# Tuning a minibinder against a Spo0A homolog

A tyrosine on a short strand marks this site on the Stage 0 sporulation protein A homolog from Dorea phocaeensis. Around it lie nonpolar side chains, stretches of exposed backbone and several lysines. We start from a 74-residue helical minibinder and compare each variant with the parent sequence, meaning the best design so far. All structures and binding changes here come from computation, and none is an experimental observation.

Target sequence: MVKVIIADDEVIEIEYLHKMFRKHSEEFHVVGTASNGEEVLRIVEETNPDVIILDICMPGKDGLEVAEEVKRRFPDICVILNTAFAEFEFARKAIEYQVDAYLLKPASETFIIETIKKCLKKKKREEIEEREEELGNQNLDCVINYIERHYNESISLKELANIAHFSPTYLSRMFNQEMGCTLCNYVNKKRIDNAKRLLIKAERSIQEIAMECGFINISHFNRVFKNLVGKSPMEYKKESEK

Starting binder: SDEEEEIDEAIEAAYQAVLQALIDILFAIRDKIKAASGALRDALERLKDDVLDILGDIPEEYQEFMERRRRRRQ

Predicted starting complex, target first:
């Protein structure tokens, strides 16, 4: 059930639109009417509508000012202007204020209803796209958290892909796109960051530190360390002791 | 006369239809700009301005027609 506010300072226009929505009462419910801009804002807060049908020329705060405030404070509400005026400045401001549609009076019942349905369908599509993007980011966060907790262990692309609910190929591509580096490089960076801390404070051999950070052999560790840090593990340890 | 009023109503309806179409096009361009970047976005911004200019150049004859019709109905 779509909740509608009708705002117009002419009673005849309110009655016309109200009668129209009664003909479509299975889909639409008028939750309030307003004859000035301040009333619109009060009713919006009280009723939480889906749609406002709003005339521009009303006493007090005009319909464009109301539209700006409603879209700023309640961006999910569809604001549809229904006005006698096709002026350049009104059209320009309606675009600037993110108004959802602009209807010239007189508009047929069919056109008004179709416009409302189009605006609501667009809003629903945008919500789905936003939710899907959030879910994708959440799955990637799970992979990152797993790496943070398990970098010192053997980690496979297959295992990470299972955690993310992605195929291995998709995970590799998505990770590189979002993180700017490969999964392998990310894991190695975490291992080397830990190695740097252990080199400074630990009295263990470089080989013991490499194994504790998850490297399978010292040769690989030395190569990765020098590549990421710019100096060998031994050089790094000596410089930190000074 | 009744014939004159029917003709005036048809002309008014045609102007309203043209104006509504221009407004609908303007809103569609705005939506496309939101998803665009680079040269496409720049071209769409220029198209938006062109449509706004067309809307702003309402012919003097239409403005006078609407005013004359409004006076007769009152």
């Amino acid at each position: 059930m779509v909740k509608v506010i009708i705002a117009d300072d002419e009673v005849i226009e309110i009655e016309y639109l109200h009668k129209m929505f009664r003909k479509h009462s299975e889909e639409f419910h008028v939750v309030g009417t307003a004859s000035n801009g301040e009333e619109v804002l009060r009713i919006v807060e009280e009723t939480n509508p889906d749609v406002i049908i709003l005339d521009i020329c009303m006493p007090g705060k005009d319909g464009l000012e109301v539209a700006e405030e409603v879209k700023r404070r309640f961006p999910d509400i569809c604001v549809i202007l229904n006005t006698a005026f096709a002026e350049f400045e009104f059209a320009r401001k309606a675009i600037e204020y993110q108004v959802d549609a602009y209807l010239l009076k007189p508009a047929s019942e069919t056109f008004i209803i179709e416009t409302i349905k189009k605006c609501l369908k667009k809003k629903k599509r945008e919500e789905i796209e936003e939710r899907e993007e959030e879910l994708g980011n959440q799955n990637l966060d799970c992979v990152i958290n797993y790496i943070e907790r398990h970098y010192n262990e053997s980690i496979s692309l297959k295992e990470l892909a299972n955690i993310a609910h992605f195929s291995p190929t998709y995970l590799s591509r998505m990770f590189n796109q979002e993180m700017g580096c490969t999964l392998c490089n990310y894991v190695n960076k975490k291992r080397i960051d830990n190695a740097k801390r252990l080199l400074i404070k630990a009295e263990r051999s470089i080989q013991e530190i490499a194994m504790e950070c998850g490297f399978i052999n010292i040769s690989h560790f030395n190569r990765v360390f020098k590549n990421l840090v710019g100096k060998s593990p031994m050089e790094y340890k000596k410089e930190s002791e000074k | 006369s009744d014939e004159e009023e029917e003709i005036d109503e048809a002309i008014e309806a045609a102007y309203q239809a043209v104006l509504q179409a221009l407004i609908d096009i303007l809103f569609a361009i705005r939506d496309k700009i939101k998803a665009a970047s680079g040269a496409l976005r720049d071209a769409l911004e220029r198209l938006k301005d062109d449509v706004l200019d067309i809307l702003g150049d309402i012919p003097e004859e239409y403005q006078e027609f609407m005013e004359r019709r409004r006076r007769r109905r009152q």

The binder's first helix runs past the target's Tyr102, while its second helix faces the target's Phe88. Mutations always refer to the binder.

## L55D

The L55D variant, built from the starting design, is predicted to be a far weaker binder. Leu55, on the second helix, only grazes the target's Ala86, Phe88 and Ala91, yet with aspartate there the model finds no reliable binding arrangement. A charge is probably costly beside these nonpolar residues, which cannot replace the water it would shed.

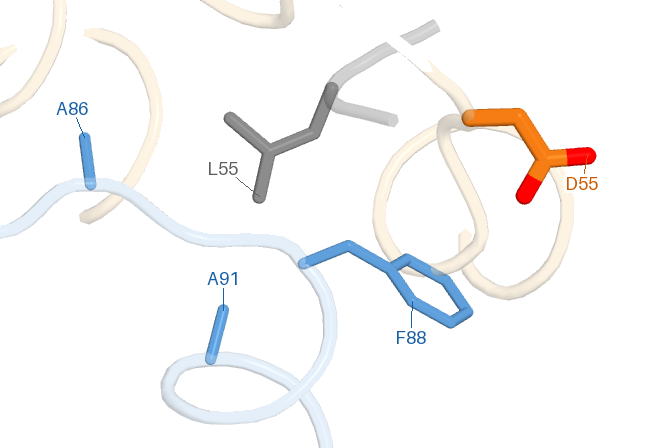
L55D laid onto the earlier pose near target Ala86, Phe88 and Ala91, with the old side chain gray, the new one orange and the target blue. Only one of the repeated predictions is pictured each time, with dashes for its possible hydrogen bonds; the text goes by what most predictions agree on, which may be fewer bonds.

## G56Y and P59W

In our computational screen, G56Y with P59W is predicted to strengthen binding. On the second helix, Gly56 hardly reaches the target's Phe88, and Pro59 has no lasting contact. Tyr56 now rests against Phe88, and Trp59 against the target's Glu87.

Nearby, binder Leu55 settles onto Phe88, and Phe27 and Arg30 gain contacts, although Leu19 and Leu52 lose some. The larger side chains plausibly cover surface that was left open, but we cannot divide the credit between them. Both enter the parent sequence.

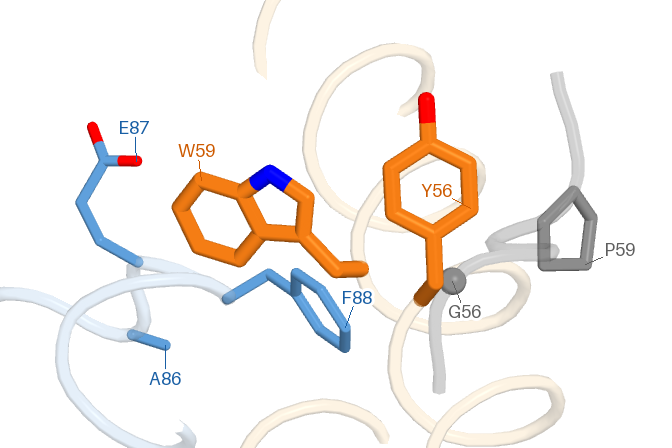
G56Y and P59W beside target Ala86, Glu87 and Phe88, with the old binder laid onto the new pose.

## I23E

I23E is computed to destabilize the complex greatly. Ile23, on the first helix, lies against the target's Tyr102 and Leu104, and the glutamate variant cannot be placed with confidence. The likely problem is a carboxylate forced into a hydrophobic contact.

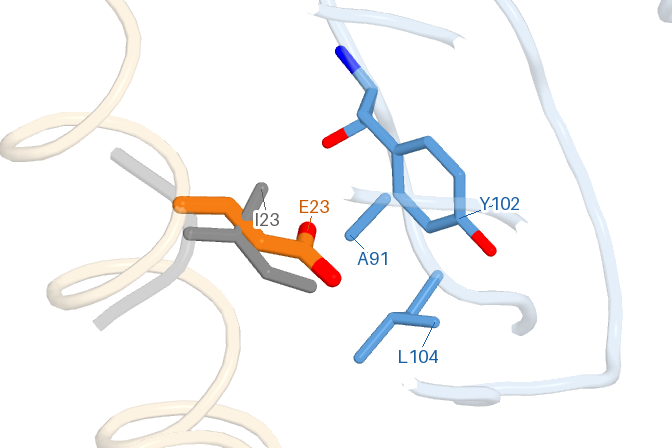
I23E near target Ala91, Tyr102 and Leu104.

## R30Y and W59F

With R30Y and W59F in place, predicted binding falls. Arg30, on the first helix, donates hydrogen bonds to the backbone of the target's Ile95 and Val99. Tyr30 still touches Ile95 but makes neither bond, and binder Lys34 loses its hydrogen bond to the target's Gln98.

Phe59 keeps the contact with target Glu87 and adds Ala86 and Phe88. The lost hydrogen bonds therefore look like the more probable cause, though this pair alone cannot show it.

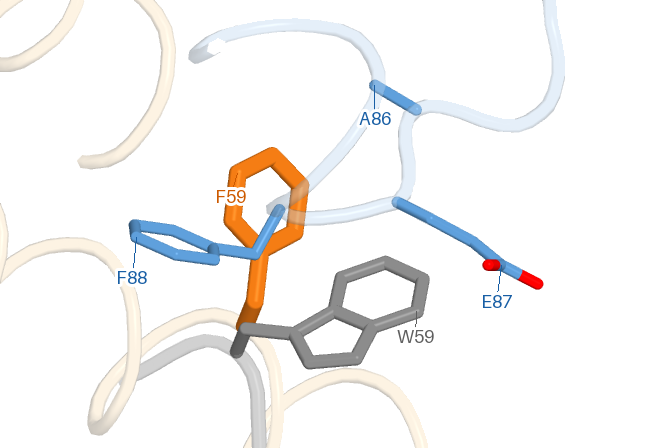
W59F beside target Ala86, Glu87 and Phe88.

## Q20N and F27Y

The variant carrying Q20N and F27Y is modelled as a much weaker binder than its parent. Both positions are on the first helix. Gln20 hydrogen bonds to the backbone of the target's Tyr102 and Leu104, while Phe27 nestles among the target's Ala94, Ile95, Asp100, Ala101 and Tyr102.

No dependable complex emerges. Asparagine may be too short to reach the backbone, the added hydroxyl may crowd the pocket, or both.

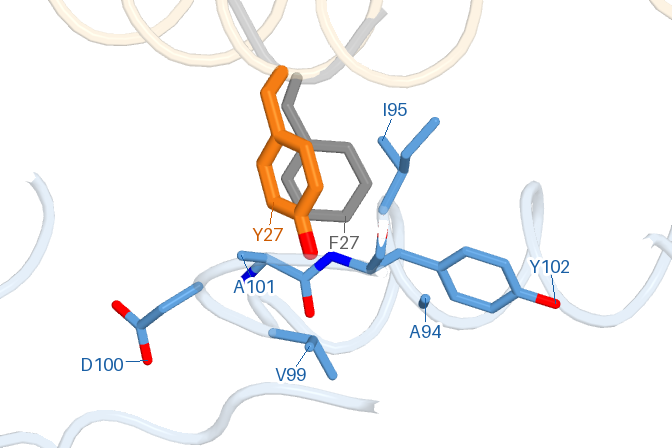
F27Y laid onto the earlier pose among target Ala94, Ile95 and Val99 through Tyr102.

## Q20N and F27M

Our screen predicts that Q20N with F27M weakens binding sharply. Asn20 retains glutamine's contact with the target's Phe111 but loses both backbone hydrogen bonds. Met27 touches the target's Ile95, Val99 and Ala101, giving up Ala94, Asp100 and Tyr102, and binder Ile23 leaves the target's Leu104.

A salt bridge appears between binder Asp24 and target Lys118, evidently without compensating. Either the shorter amide or the missing ring could be responsible.

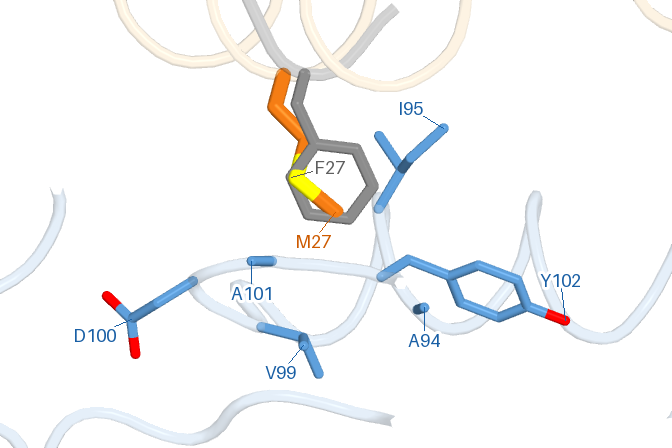
F27M among target Ala94, Ile95 and Val99 through Tyr102.

## F27E and K34L

The computed outcome of F27E with K34L is a strongly destabilized complex, with no trustworthy structure. Glutamate puts a charge where the Phe27 ring fills a largely nonpolar pocket. Leucine, farther along the first helix, cannot make Lys34's hydrogen bond to the target's Gln98, although it removes a positive charge near the target's Lys122. Burying the charge seems the greater cost, but the two effects are not separated.

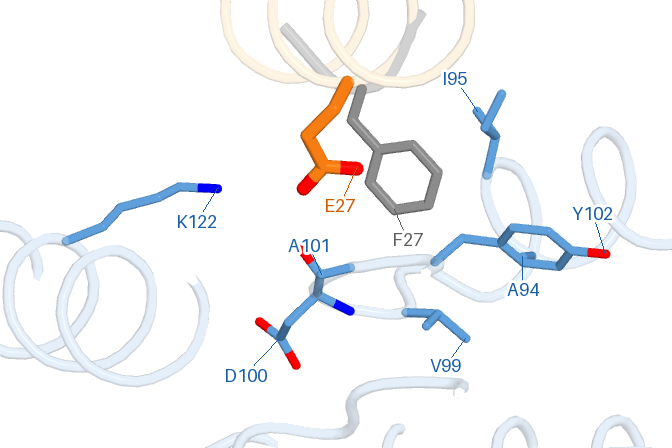
F27E laid onto the earlier pose, with target Ala94, Ile95, Val99 through Tyr102, and Lys122.

## Q20H

With Q20H, predicted binding drops steeply. His20 touches the target's Leu103 and Phe111 and keeps the backbone hydrogen bond to Leu104, but loses the one to Tyr102. Binder Ile23 and Phe27 also shed contacts, while Asp24 and Trp59 gain polar ones.

This single mutation shows that position 20 matters in the model. Glutamine's amide can donate and accept hydrogen bonds at once, and its reach appears to suit this strand better than that of histidine or asparagine.

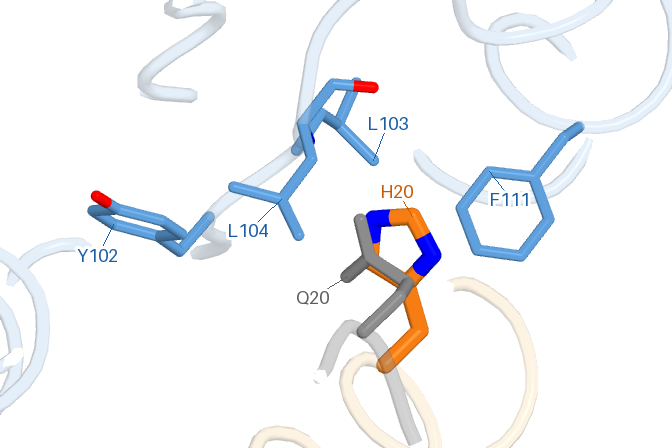
Q20H beside target Tyr102, Leu103, Leu104 and Phe111.

## D24V and A28D

The variant combining D24V and A28D is predicted to be a stronger binder than its parent. Asp24 only brushes the target's Tyr102 and Phe111, and Val24 just brushes Phe111. One helical turn away, Ala28 has no persistent contact, whereas Asp28 forms a salt bridge with the target's Lys118.

In effect, a negative charge moves away from aromatic rings and toward a positive partner. Either half of that move could help, and both mutations are carried forward.

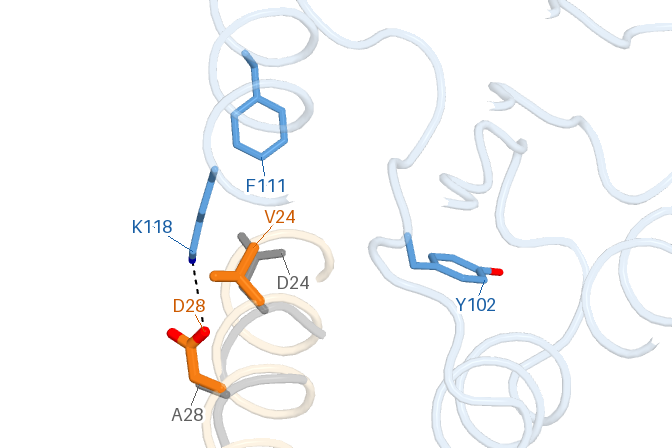
D24V and A28D near target Tyr102, Phe111 and Lys118.

## Y56L

In the screen, Y56L is predicted to leave binding about unchanged. Leucine leans on the target's Phe88 as tyrosine does, and binder Asp31 gains a contact with target Lys122. Nonpolar bulk seems sufficient at position 56, with no need for a ring. The parent keeps Tyr56.

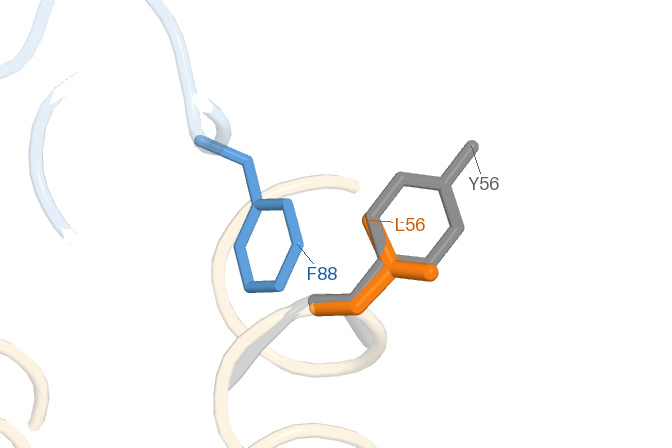
Y56L beside target Phe88.

## W59F

W59F on its own leaves the computed stability of the complex much the same. In the current parent, Trp59 lies against the target's Phe85, Glu87 and Phe88. Phe59 trades Phe85 for Ala86, and a few contacts form elsewhere.

Either ring appears to serve, which points to R30Y as the likelier cause of the earlier decline. Trp59 stays.

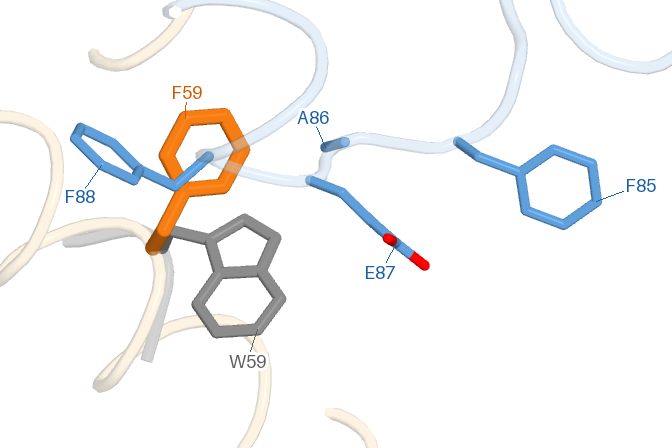
W59F beside target Phe85, Ala86, Glu87 and Phe88.

## I23L

With I23L in place, predicted binding rises. Leucine touches the same target residues as isoleucine: Phe85, Tyr102 and Leu104. Elsewhere, binder Gln20 now packs against target Leu104, Asp31 meets target Lys122, and Trp59 hydrogen bonds to the backbone of target Phe85.

Position 23's own contacts do not explain the gain. Leucine branches farther from the backbone and favors helices, so it may let its neighbors seat better. Leu23 joins the parent sequence.

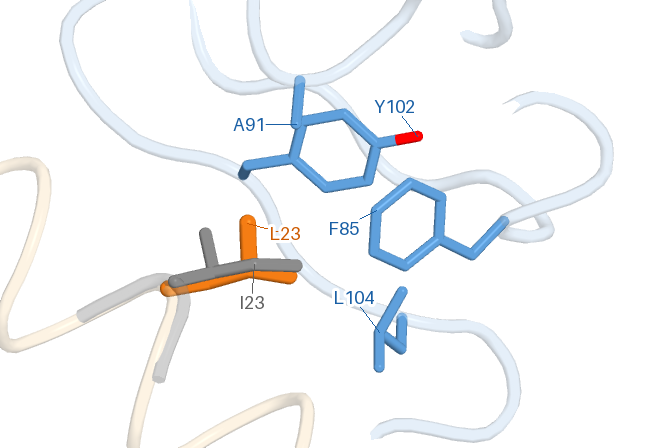
I23L among target Phe85, Ala91, Tyr102 and Leu104.

## R30Q and Y56L

The R30Q and Y56L variant is modelled as a weaker binder than its parent. Gln30 stays against the target's Ile95 but lacks arginine's backbone hydrogen bonds to Ile95 and Val99. Binder Lys34 again releases target Gln98, and Gln20 and Leu23 each lose a contact.

Leu56 still covers target Phe88. Since Y56L alone made little difference in an earlier parent, suspicion falls on R30Q.

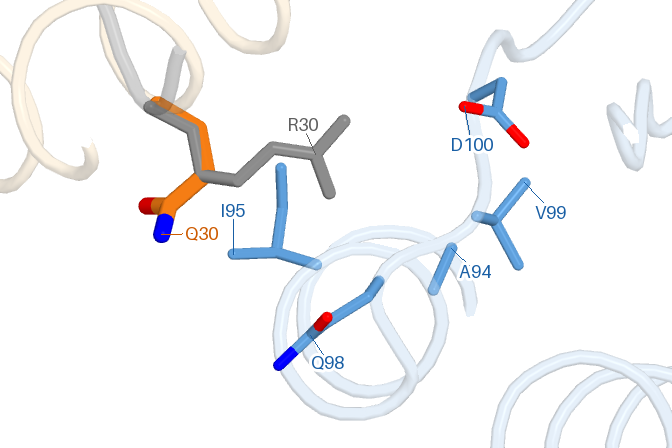
R30Q near target Ala94, Ile95, Gln98, Val99 and Asp100.

## Q16K and R73Q

Our screen predicts essentially no change in binding for Q16K with R73Q. Gln16, on the first helix, skims the target's Leu104, Lys105 and Pro106, and Lys16 makes a hydrogen bond to the Lys105 backbone. Position 73, at the binder's far end, has no regular target contact as either residue.

A hydrogen bond at the rim may be worth little because water competes for it. Neither mutation is kept.

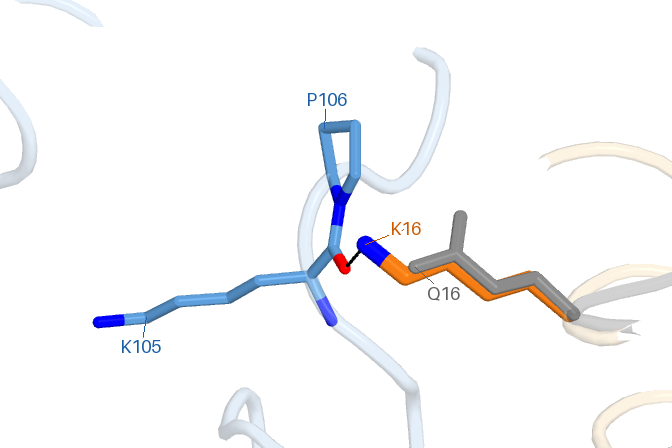
Q16K beside target Lys105 and Pro106.

## I29V and R30Q

Together, I29V and R30Q are computed to destabilize the complex. Position 29 makes no sustained target contact before or after. Gln30 once more misses both backbone hydrogen bonds, binder Lys34 loses target Gln98, and binder Leu23 and Leu55 withdraw from target Phe85.

Arg30 is never changed alone, but every variant replacing it loses the same hydrogen bonds and fares worse. Its long reach and multiple donors probably suit the backbone carbonyls here, despite the target's nearby Lys122.

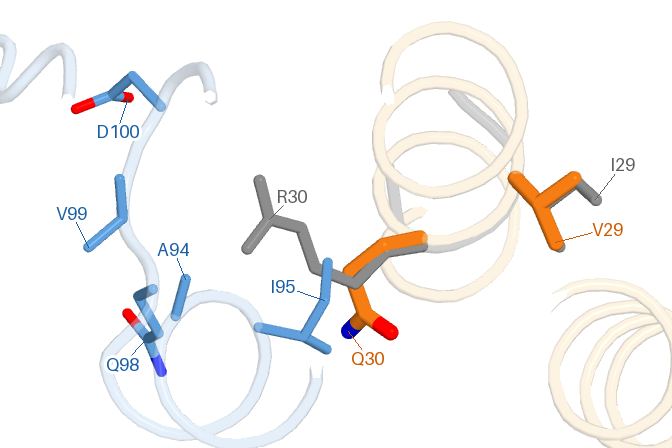
I29V and R30Q with target Ala94, Ile95, Gln98, Val99 and Asp100.

## The resulting design

The best design carries I23L, D24V, A28D, G56Y and P59W. It is predicted to bind far better than the start, and its interface is modelled with confidence.

Final binder: SDEEEEIDEAIEAAYQAVLQALLVILFDIRDKIKAASGALRDALERLKDDVLDILYDIWEEYQEFMERRRRRRQ

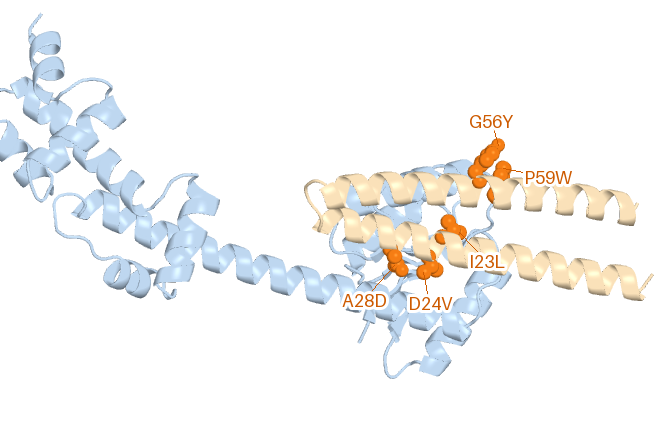
The final complex, with the target pale blue, the binder pale orange and side chains that differ from the start as orange spheres.

## What this target wants

The predictions favor a hydrophobic center flanked by hydrogen bonds to the target's backbone. On the binder's first helix, Leu23 covers target Phe85, Tyr102 and Leu104, and Phe27 fills the pocket by target Ile95 and Ala101, although Phe27 is only ever changed alongside another residue. On either side, binder Gln20 bonds to target Tyr102 and Leu104, and Arg30 to target Ile95 and Val99. Binder Val24 with Asp28 is favored as a pair, placing the negative charge by target Lys118.

On the second helix, the predictions favor covering the target's Phe85 to Phe88 patch with leucine at 55, tyrosine or leucine at 56, and tryptophan or phenylalanine at 59. They argue against acidic residues at binder positions 23 and 55, and probably 27, and against replacements for Gln20 or Arg30 that give up backbone hydrogen bonds.